# Changing a nanobody's side chains against a flavin-dependent oxidoreductase

The target is an LLM class flavin-dependent oxidoreductase from Actinomycetes, and the sequence shown may be one domain of it.

Target sequence: MPPVQVGLGVLRPRMAELAGELADVAITWLTPAAYLRDTVVPALRAGADKAGRAVPRVVVIVPVALTGTGREATELALASNAGHMQLPHYADMLGRSGIDVDMKADPEASGKALVGGDAFLFGDADELRGKFEAFTAAGVDEIVLNVTGVAMTEGPAAALRELETLLRLVDAA

Starting binder, a nanobody: DVQLVESGGGLVQPGGSLRLSCAASESISSFFFMAWYRQGPGEQRELVAVISRKGYPNYADSVKGRFTISRDNAKNMVYLLMSNLRPEDTAVYYCNRLYYGPWGQGTQVTVSS

Co-folded model of the target and the binder:
């Protein structure tokens, strides 16, 4: 029978501590690198120490797009993550990261905040490489790229091409 | 601030077609997303179709292959072409920017059986 690993989705510190106690893998979504460094990884370590075990492998799933003609970062971030920004636990996590969102008051400002806080990653190849390195420096073991913003605005063929380009960028790291 | 007026609803037989229109009071060319929603009797308003500024559409699973959203930025219009209509498509249909209020009056679509 192949070995089975337990992964837990982690957003806020209490669940991160639980993942440190119980899980082989901690999986996060829409979490900036600074939040992982300052909040999630320390909580994982505290939980692992309580249980006398190694800190879980940290996997981050990040929404991302490259710069391009006719692209607006805010549009892509809204396409990708407007739903998440309306959820209280995501708004709370983002607020802990210094990213203030209020989709009822101002959807465009919320999308801009998501990009400005590097919860949605946007940039040219060099800028994105630096942003990926920030995740590695924060203690992330694996980065999973999400191109839903491109898929929703330009279609699945464009999203596949985006992924191919981004994977070459990440593989070179 | 944007006034949106829906029209084109009516009574139609199952299998029939309708084209809904949404007239905007100001330019929609800078709006990232325009959407159609619907609300059936006793139901919550649900998203039906979305179209990006670049014209790429996305649909709820219940209407894929039957409905087509489009936008005409020059005329400040958004359209929903509904084909192969079913009784469960009976609802008031609303047009809006995705995630924005306020809501207009909507346009009633009734698919008789």
């Amino acid at each position: 029978m192949p070995p089975v690993q337990v992964g837990l989705g982690v957003l806020r510190p209490r669940m991160a501590e639980l993942a440190g106690e119980l899980a082989d893998v901690a999986i996060t979504w829409l979490t900036p690198a600074a939040y992982l460094r300052d909040t999630v990884v320390p909580a994982l370590r505290a939980g692992a120490d309580k249980a006398g075990r190694a800190v879980p492998r940290v996997v981050v799933i990040v929404p991302v797009a490259l710069t391009g003609t006719g692209r607006e970062a805010t549009e892509l971030a809204l396409a990708s993550n407007a739903g998440h920004m309306q959820l209280p636990h995501y708004a709370d996590m983002l607020g802990r990261s210094g990213i203030d969102v209020d989709m009822k008051a101002d959807p465009e400002a919320s999308g801009k905040a998501l990009v400005g806080g590097d919860a949605f990653l946007f940039g040219d190849a060099d800028e994105l490489r630096g942003k990926f390195e920030a995740f590695t420096a924060a203690g992330v073991d694996e980065i999973v790229l999400n191109v839903t913003g491109v898929a929703m605005t330009e279609g699945p063929a464009a999203a596949l091409r985006e992924l191919e380009t981004l994977l070459r960028l990440v593989d070179a790291a | 601030d944007v006034q949106l007026v829906e029209s084109g609803g009516g009574l139609v037989q199952p299998g029939g077609s309708l084209r809904l229109s949404c007239a905007a009071s100001e330019s929609i060319s800078s709006f990232f997303f325009m959407a159609w929603y619907r609300q059936g009797p006793g139901e919550q308003r649900e998203l039906v179709a979305v179209i990006s500024r670049k014209g790429y559409p996305n649909y709820a699973d219940s209407v894929k292959g039957r409905f087509t959203i489009s936008r005409d930025n020059a005329k400040n219009m958004v359209y929903l072409l509904m084909s192969n209509l079913r009784p469960e498509d009976t609802a008031v249909y609303y047009c809006n920017r995705l995630y924005y209020g306020p809501w207009g009056q909507g346009t009633q679509v009734t698919v008789s059986s």

Binder residues are numbered sequentially along the chain shown. The structures and outcomes here are all computed, and no experiment stands behind them.

## The site

The nanobody faces a mostly helical surface of the target. One stretch runs from the loop at Thr69 to Glu72 into a helix reaching Gln86. Beside it lie Met103 to Glu108 and the segment from Ala151 to Pro156. The surface mixes acids (Glu72, Glu75, Glu108, Glu154) with nonpolar side chains (Leu78, Ala79, Ala82, Met103, Pro107).

In the starting model, the binder's first loop, CDR1, places Phe32 and Phe33 along the helix. CDR2 reaches Gly70 and the Met152 to Gly155 stretch, while CDR3 covers Ala82, Met103 and Pro107 and sets Arg97 against Glu108. Each candidate below alters the working design, which is replaced only when a candidate ranks ahead of it.

## Arg53→Lys + Tyr56→Phe

Q: In CDR2, what happens when Arg53 becomes lysine and Tyr56 becomes phenylalanine?

A: This pair is predicted to be harmful, so the starting design remains the working design. Arg53 pairs with the target's Glu72 and Glu75 and its side chain hydrogen-bonds to the backbone of Gly70; Lys53 keeps only the salt bridge with Glu72. Phe56 leaves Thr153 but touches Pro156. The lost polar contacts at position 53 may explain the result, though the changes are not separated.

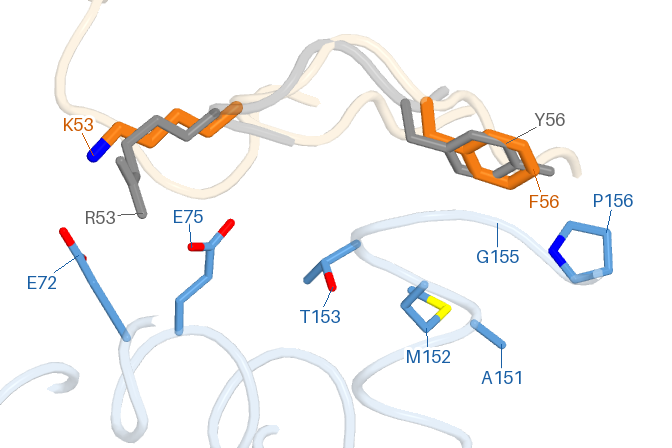
Close-up of Arg53→Lys + Tyr56→Phe, old side chains gray and new ones orange, with target residues including Glu72, Glu75, Thr153 and Pro156 in blue. Each close-up shows one of several predicted models, with close polar atoms joined by dashes; the text follows the consensus of the predictions, so the two can differ.

## Phe32→Leu + Lys54→Arg

Q: What if CDR1 Phe32 becomes leucine while CDR2 Lys54 becomes arginine?

A: Strongly harmful is the prediction, and the working design stays put. Phe32 lies against Glu72, Thr74, Glu75, Leu78 and Glu108, and Lys54 forms a salt bridge with Glu154. With both changed, the model finds no dependable placement, so new contacts can't be read. Leucine lacks the broad aromatic face of phenylalanine, a possible reason, but the arginine is not cleared by this test.

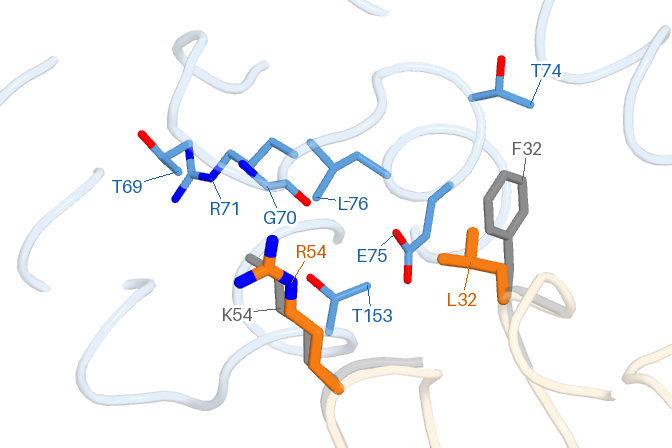
Close-up of Phe32→Leu + Lys54→Arg, laid onto the earlier design's pose, with target residues including Thr69, Gly70, Arg71, Thr74 and Glu75.

## Phe33→Leu + Tyr56→Phe

Q: Can CDR1 Phe33 become leucine alongside Tyr56→Phe in CDR2?

A: Yes: the combination is predicted to be helpful, and it becomes the working design. Leu33 gives up Thr153 and gains Leu78, while keeping Glu75 and Ala79. Phe56 holds Thr153, Glu154 and Gly155 and adds Pro156. Nearby, Arg53 trades its side-chain bond to Gly70 for a backbone hydrogen bond to Glu75, and Lys54 now bonds to the backbone of Thr69. Better nonpolar matching may contribute, but the gain belongs to the pair.

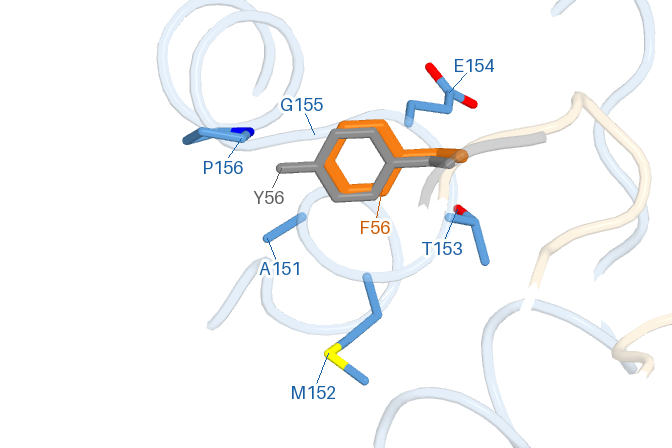
Close-up of Tyr56→Phe, with target residues Ala151, Met152, Thr153, Glu154, Gly155 and Pro156.

## Ser52→Ala + Arg53→Lys + Lys54→Arg

Q: What do three neighbouring CDR2 changes do together: Ser52 to alanine, Arg53 to lysine and Lys54 to arginine?

A: Together they are predicted to be helpful, and all three are carried forward. Ala52 still touches Thr153 but loses serine's bond to its backbone. Lys53 retains the salt bridge with Glu72 and the backbone bond to Glu75, so here it gives up none of the polar contacts arginine was making. Arg54 bonds to the backbone of Gly70, whereas Lys54 paired with Glu154 and sat near the like-charged Arg71. Relief of that repulsion is one possible reason; the contacts alone do not settle it.

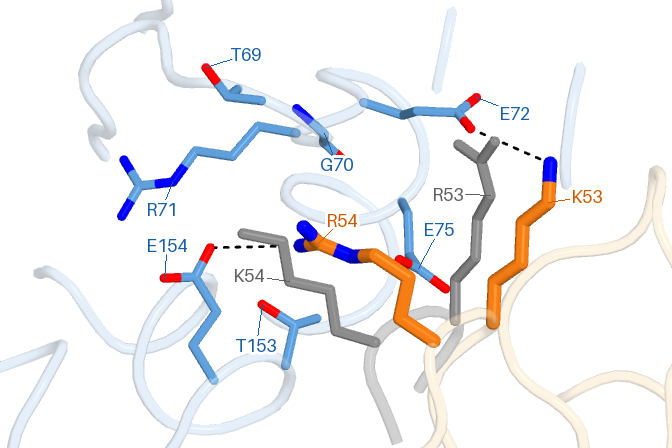
Close-up of Lys54→Arg + Arg53→Lys, with target residues including Thr69, Gly70, Arg71, Glu72, Glu75 and Glu154.

## Phe56→Tyr + Asn58→Tyr

Q: In CDR2, how does the working design take tyrosine at both Phe56 and Asn58?

A: Badly, by the model's account: the pair is predicted to be strongly harmful and is set aside. Tyr56 keeps Thr153, Glu154 and Gly155 and also reaches Met152. Tyr58 still lies against Met152, but the hydrogen bond from Asn58's side chain to that residue's backbone is gone. Losing this bond is a plausible cause, though position 56 changes too.

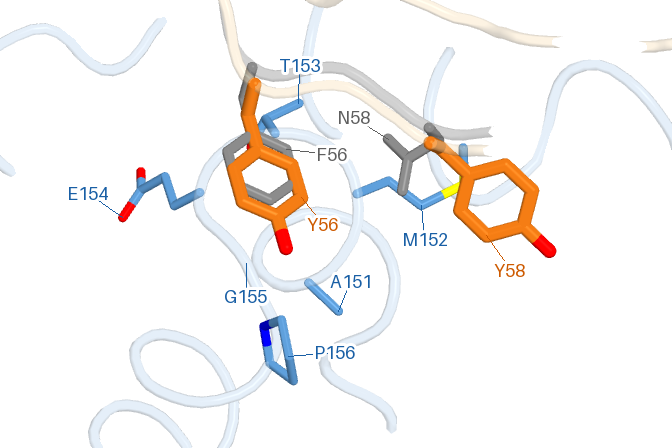
Close-up of Phe56→Tyr + Asn58→Tyr, with target residues Ala151, Met152, Thr153, Glu154, Gly155 and Pro156.

## Phe56→Tyr + Arg97→Phe + Tyr99→Ile

Q: What follows if Phe56 becomes tyrosine in CDR2 while, in CDR3, Arg97 becomes phenylalanine and Tyr99 becomes isoleucine?

A: The candidate is predicted to be strongly harmful, and the working design is kept. Position 56 holds the same neighbours. Arg97 loses its salt bridge with Glu108, and Phe97 finds no steady partner on the target. Ile99 leaves Ala82, Gly83 and Gln86 for Leu78 and Pro107, keeping Met103. An uncharged ring cannot pair with Glu108, which probably costs something, but the loss is shared among the changes.

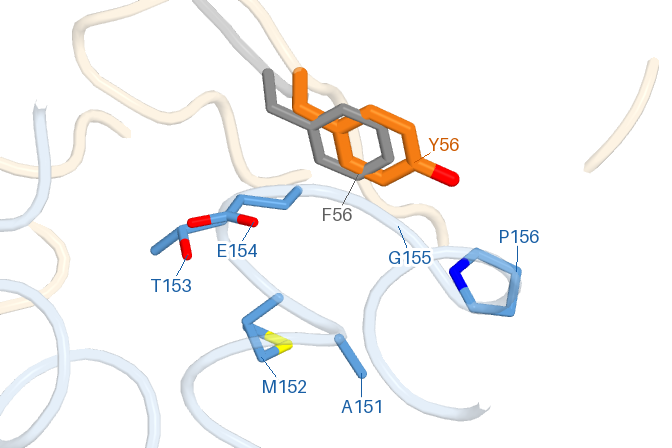
Close-up of Phe56→Tyr, with target residues Ala151, Met152, Thr153, Glu154, Gly155 and Pro156.

## Phe32→Leu + Leu98→Ile

Q: Does Phe32→Leu in CDR1 fare differently beside Leu98→Ile in CDR3?

A: No. The change is again predicted to be strongly harmful, and neither part is kept. Phe32 spans Glu72 to Leu78 and also meets Glu108, while Leu98 only lightly grazes Ala82, Met103 and Pro107. The altered binder has no trustworthy position in the model. Since Phe32 has much the larger contact, losing its ring is the likelier problem, but this is an inference.

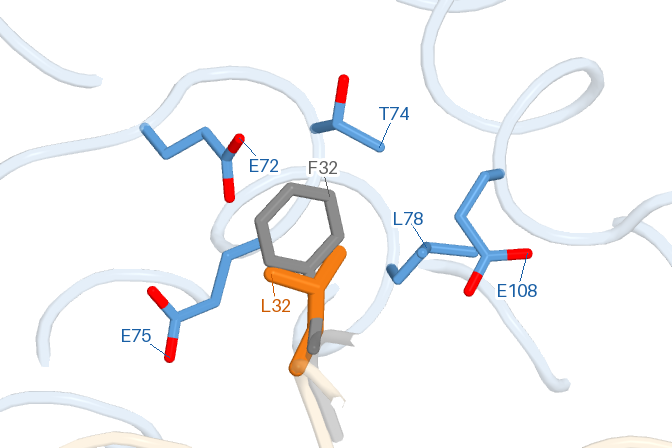
Close-up of Phe32→Leu, with target residues Glu72, Thr74, Glu75, Leu78 and Glu108.

## Leu33→Phe + Ala52→Ser + Phe56→Tyr

Q: What if positions 33, 52 and 56 return to their starting residues, phenylalanine, serine and tyrosine?

A: That return is predicted to be strongly harmful, so the working design keeps Leu33, Ala52 and Phe56. Phe33 swaps Leu78 for Thr153, Ser52 makes only slight contact with Glu75 and Thr153, and Tyr56 keeps its neighbours. Arg54 even gains a salt bridge with Glu75 and a hydrogen bond to Thr153, while leaving Gly70. These contacts do not explain so large a drop.

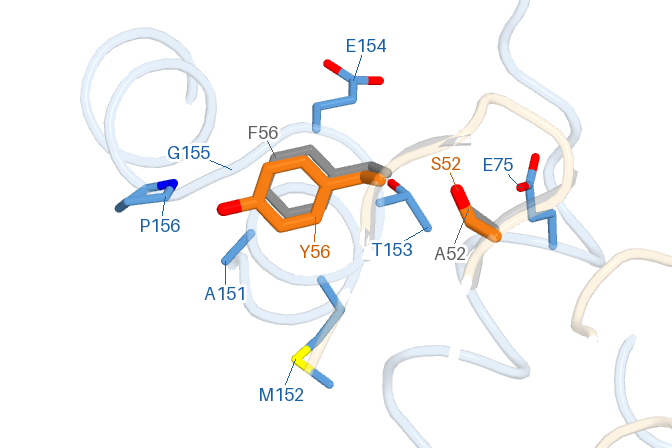
Close-up of Phe56→Tyr + Ala52→Ser, with target residues including Glu75, Met152, Thr153, Glu154 and Gly155.

## Phe32→Leu + Phe56→Ile

Q: Can two aromatic residues, Phe32 in CDR1 and Phe56 in CDR2, give way to leucine and isoleucine?

A: The swap is predicted to be strongly harmful and goes no further. Phe32 covers the helix near Glu75 and Leu78, and Phe56 lies on Thr153, Glu154 and Gly155. Once both are replaced, the model cannot place the binder reliably. The loss of flat aromatic surface on both sides of the site may be responsible, with no way to divide the blame.

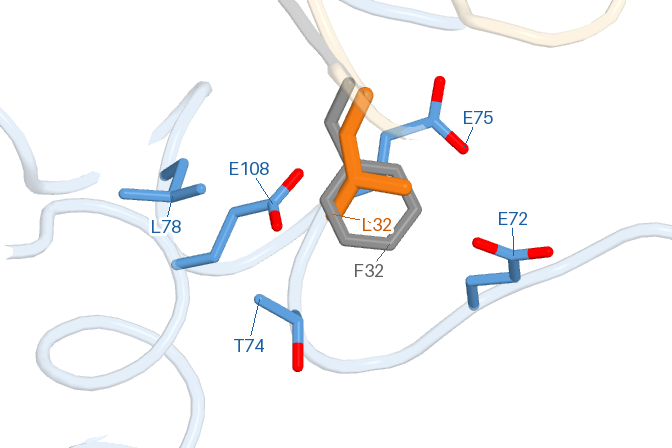
Close-up of Phe32→Leu, with target residues Glu72, Thr74, Glu75, Leu78 and Glu108.

## Leu98→Ser + Tyr99→Ser

Q: How does CDR3 cope with serine at both Leu98 and Tyr99?

A: Poorly: the double change is predicted to be strongly harmful, and the working design is unchanged. Tyr99 rests on Ala82, Gly83, Gln86 and Met103, with Leu98 brushing some of the same area. No reliable pose remains after the change. Serine is small and polar, so it probably covers this largely nonpolar patch too thinly.

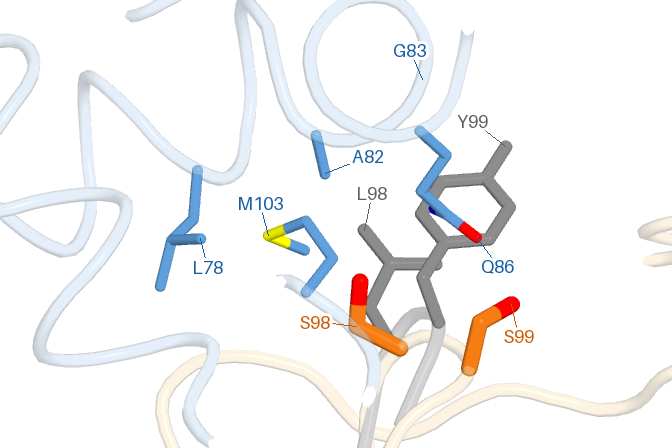
Close-up of Tyr99→Ser + Leu98→Ser, with target residues Leu78, Ala82, Gly83, Gln86 and Met103.

## Phe32→Leu + Ala52→Thr + Tyr100→Phe

Q: What is the effect of one change per loop: Phe32 to leucine in CDR1, Ala52 to threonine in CDR2 and Tyr100 to phenylalanine in CDR3?

A: The set is predicted to be strongly harmful, and none of it is retained. Before the change, Ala52 touches Thr153 and Tyr100 lies against Ala105 and Pro107, while Phe32 covers its stretch of helix. Afterwards the placement is too uncertain to interpret. The smaller, non-aromatic Leu32 is a reasonable suspect; threonine and phenylalanine remain untested on their own.

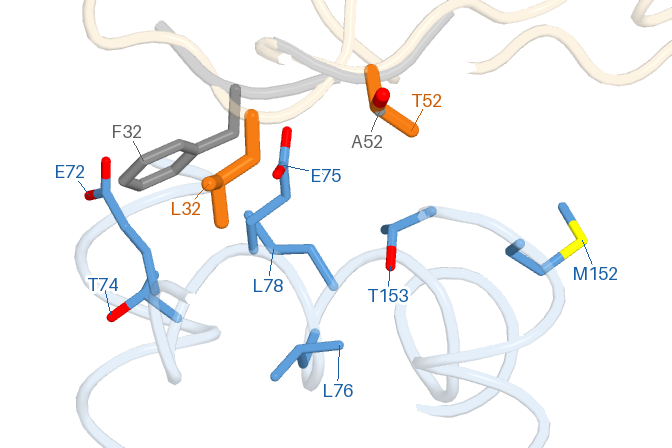
Close-up of Phe32→Leu + Ala52→Thr, laid onto the earlier design's pose, with target residues including Glu72, Glu75, Leu78, Met152 and Thr153.

## Leu33→Ile + Tyr99→Phe

Q: Are two conservative swaps tolerated, Leu33 to isoleucine in CDR1 and Tyr99 to phenylalanine in CDR3?

A: Even these are predicted to be strongly harmful, and the working design stands. Leu33 sits against Glu75, Leu78 and Ala79, and Tyr99 against Ala82, Gly83, Gln86 and Met103. The modelled complex loses its dependable arrangement. Isoleucine has a different shape and phenylalanine lacks the hydroxyl, yet the earlier contacts show no hydrogen bond from Tyr99, so the cause stays open.

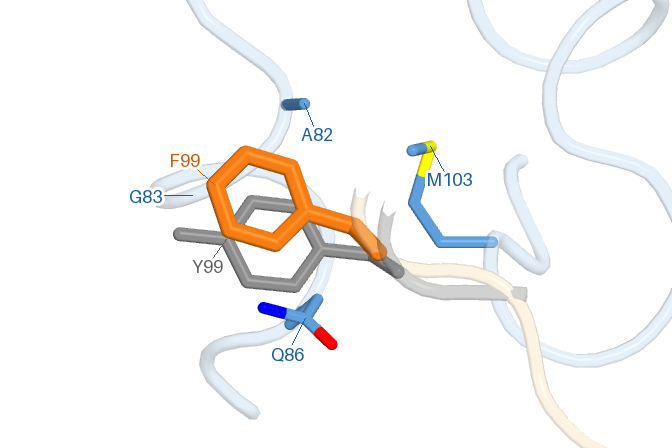
Close-up of Tyr99→Phe, laid onto the earlier design's pose, with target residues Ala82, Gly83, Gln86 and Met103.

## Phe32→Leu + Leu33→Phe + Phe56→Tyr

Q: Could leucine at position 32 work if its CDR1 neighbour Leu33 becomes phenylalanine and CDR2 Phe56 becomes tyrosine?

A: This rearrangement, too, is predicted to be strongly harmful, and it is dropped. Here the contacts can be read: Leu32 keeps Thr74, Glu75 and Glu108 but loses Glu72 and Leu78. Phe33 exchanges Leu78 for Thr153, and Tyr56 holds its place. The reduced reach of Leu32 fits its smaller size and may matter, although the other changes share the result.

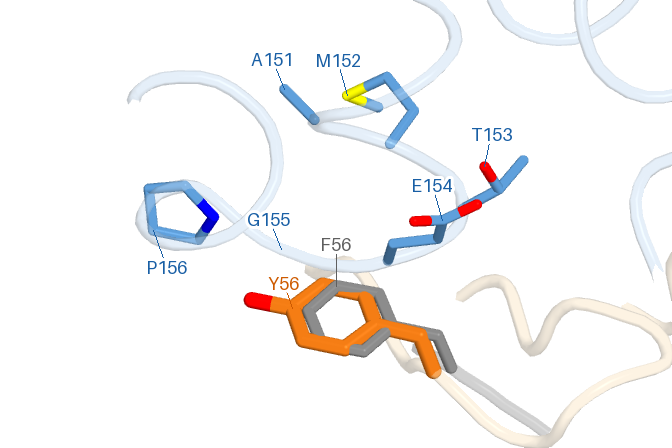
Close-up of Phe56→Tyr, with target residues Ala151, Met152, Thr153, Glu154, Gly155 and Pro156.

## Phe32→Leu + Leu33→Asn + Phe56→Tyr

Q: And if position 33 takes asparagine instead, with Phe32→Leu and Phe56→Tyr again alongside?

A: The outcome is predicted to be strongly harmful, leaving the working design as it was. Leu33 had Leu78 and Ala79 among its neighbours; with asparagine there, and the other two changes, no firm pose emerges. A polar amide is a poor match for those nonpolar side chains, which may add to the trouble at position 32.

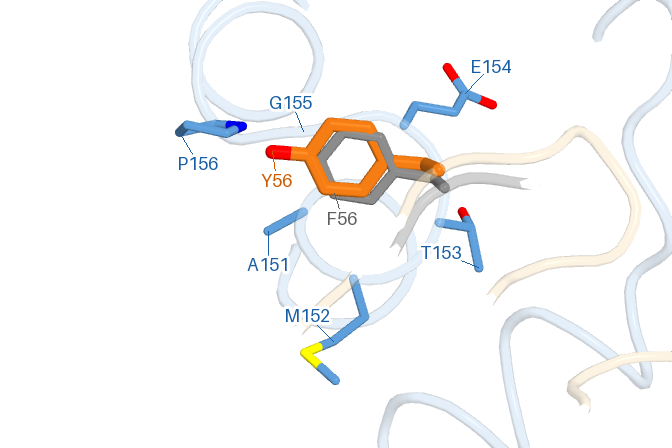
Close-up of Phe56→Tyr, with target residues Ala151, Met152, Thr153, Glu154, Gly155 and Pro156.

## Arg54→Gly + Tyr99→Leu + Gly101→Phe

Q: What happens when CDR2 Arg54 becomes glycine and, in CDR3, Tyr99 becomes leucine and Gly101 becomes phenylalanine?

A: The trio is predicted to be strongly harmful and is not adopted. Arg54 bonds through its side chain to the backbone of Gly70, Tyr99 covers Ala82 and Met103, and Gly101 makes a backbone-to-backbone hydrogen bond with Lys104. The new model gives no trustworthy pose. Glycine has no side chain with which to replace arginine's bond, but each of the changes could contribute.

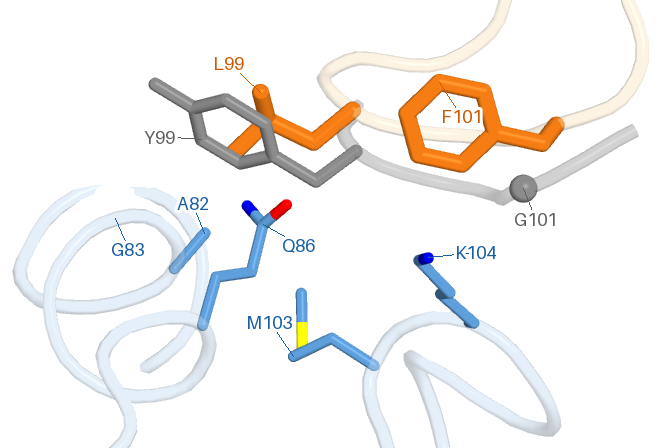
Close-up of Tyr99→Leu + Gly101→Phe, with target residues Ala82, Gly83, Gln86, Met103 and Lys104.

## Phe56→Pro + Arg97→Glu + Leu98→Ile

Q: How does the design respond to proline at Phe56 in CDR2, with glutamate at Arg97 and isoleucine at Leu98 in CDR3?

A: It is predicted to be strongly harmful, so the working design is untouched. Phe56 had rested on Thr153, Glu154 and Gly155, and Arg97 had paired with Glu108. The binder can no longer be placed with any assurance. Glutamate reverses the charge facing Glu108, so repulsion is a likely contributor, though not an isolated one.

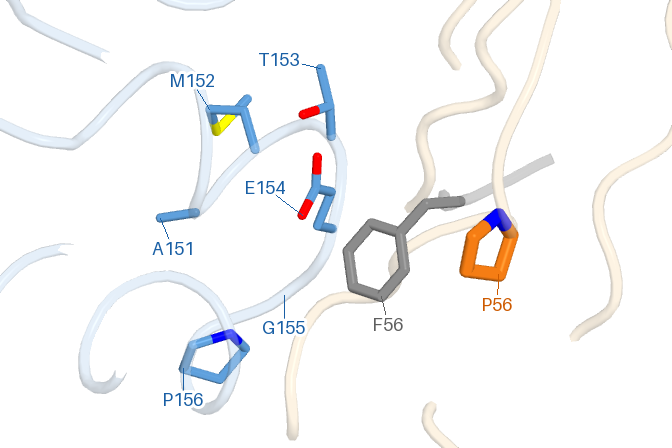
Close-up of Phe56→Pro, with target residues Ala151, Met152, Thr153, Glu154, Gly155 and Pro156.

## Phe32→Tyr + Arg97→Lys

Q: What if Phe32 in CDR1 becomes tyrosine and Arg97 in CDR3 becomes lysine?

A: The pair is predicted to be helpful, and it becomes the working design. Tyr32 keeps every neighbour of Phe32 and adds a hydrogen bond to Glu72. Lys97 preserves the salt bridge with Glu108, and Leu98 now settles against Ala82. Keeping the ring while adding a polar group beside an acid is a sensible explanation, but the lysine may also contribute.

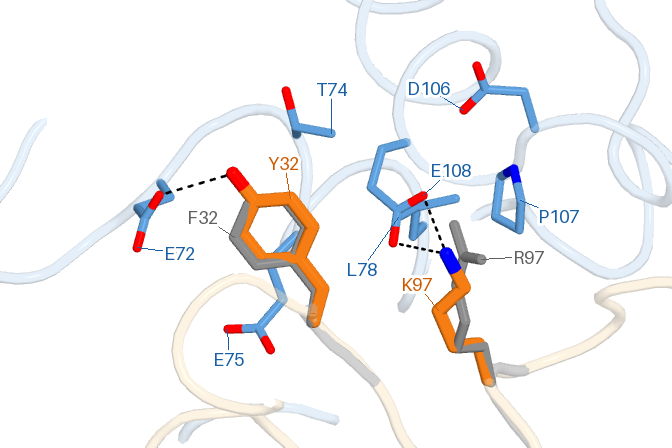
Close-up of Phe32→Tyr + Arg97→Lys, with target residues Glu72, Thr74, Glu75, Leu78, Asp106, Pro107 and Glu108.

## The overall best

The best design is this last one. It carries Tyr32, Leu33, Ala52, Lys53, Arg54, Phe56 and Lys97, and is predicted to be a large improvement on the starting design.

Final binder: DVQLVESGGGLVQPGGSLRLSCAASESISSFYLMAWYRQGPGEQRELVAVIAKRGFPNYADSVKGRFTISRDNAKNMVYLLMSNLRPEDTAVYYCNKLYYGPWGQGTQVTVSS

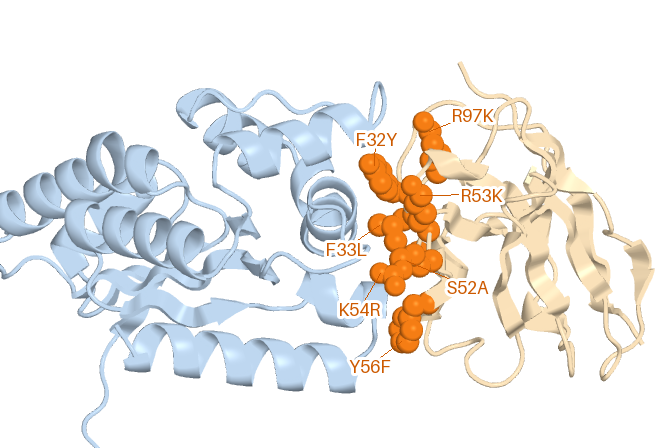
The whole final complex, target pale blue and binder pale orange, with the side chains that differ from the start as orange spheres.

## What this target wants from a binder

The predictions favor an aromatic residue at position 32, lying along the helix by Glu75 and Leu78, with tyrosine also able to bond to Glu72. Leucine there does badly in every combination tried. At 33, they favor leucine near Leu78 and Ala79; phenylalanine, isoleucine and asparagine appear in losing sets, never alone.

In CDR2, they favor small Ala52, Lys53 facing Glu72, Arg54 reaching the Gly70 backbone, and Phe56 against Thr153 to Gly155. Context matters: Lys53 and Phe56 each appear in both losing and winning combinations. Asn58 is best kept for its bond to the Met152 backbone.

In CDR3, a positive charge at 97 suits Glu108, whether arginine or lysine; phenylalanine and glutamate are the ones to avoid. Tyr99 seems worth keeping over Ala82 and Met103, since every replacement tried there belongs to a losing set. Leu98, Tyr100 and Gly101 are also safest left alone, on thinner evidence. Because the changes came in groups, most of these preferences are best treated as leads for single-change tests.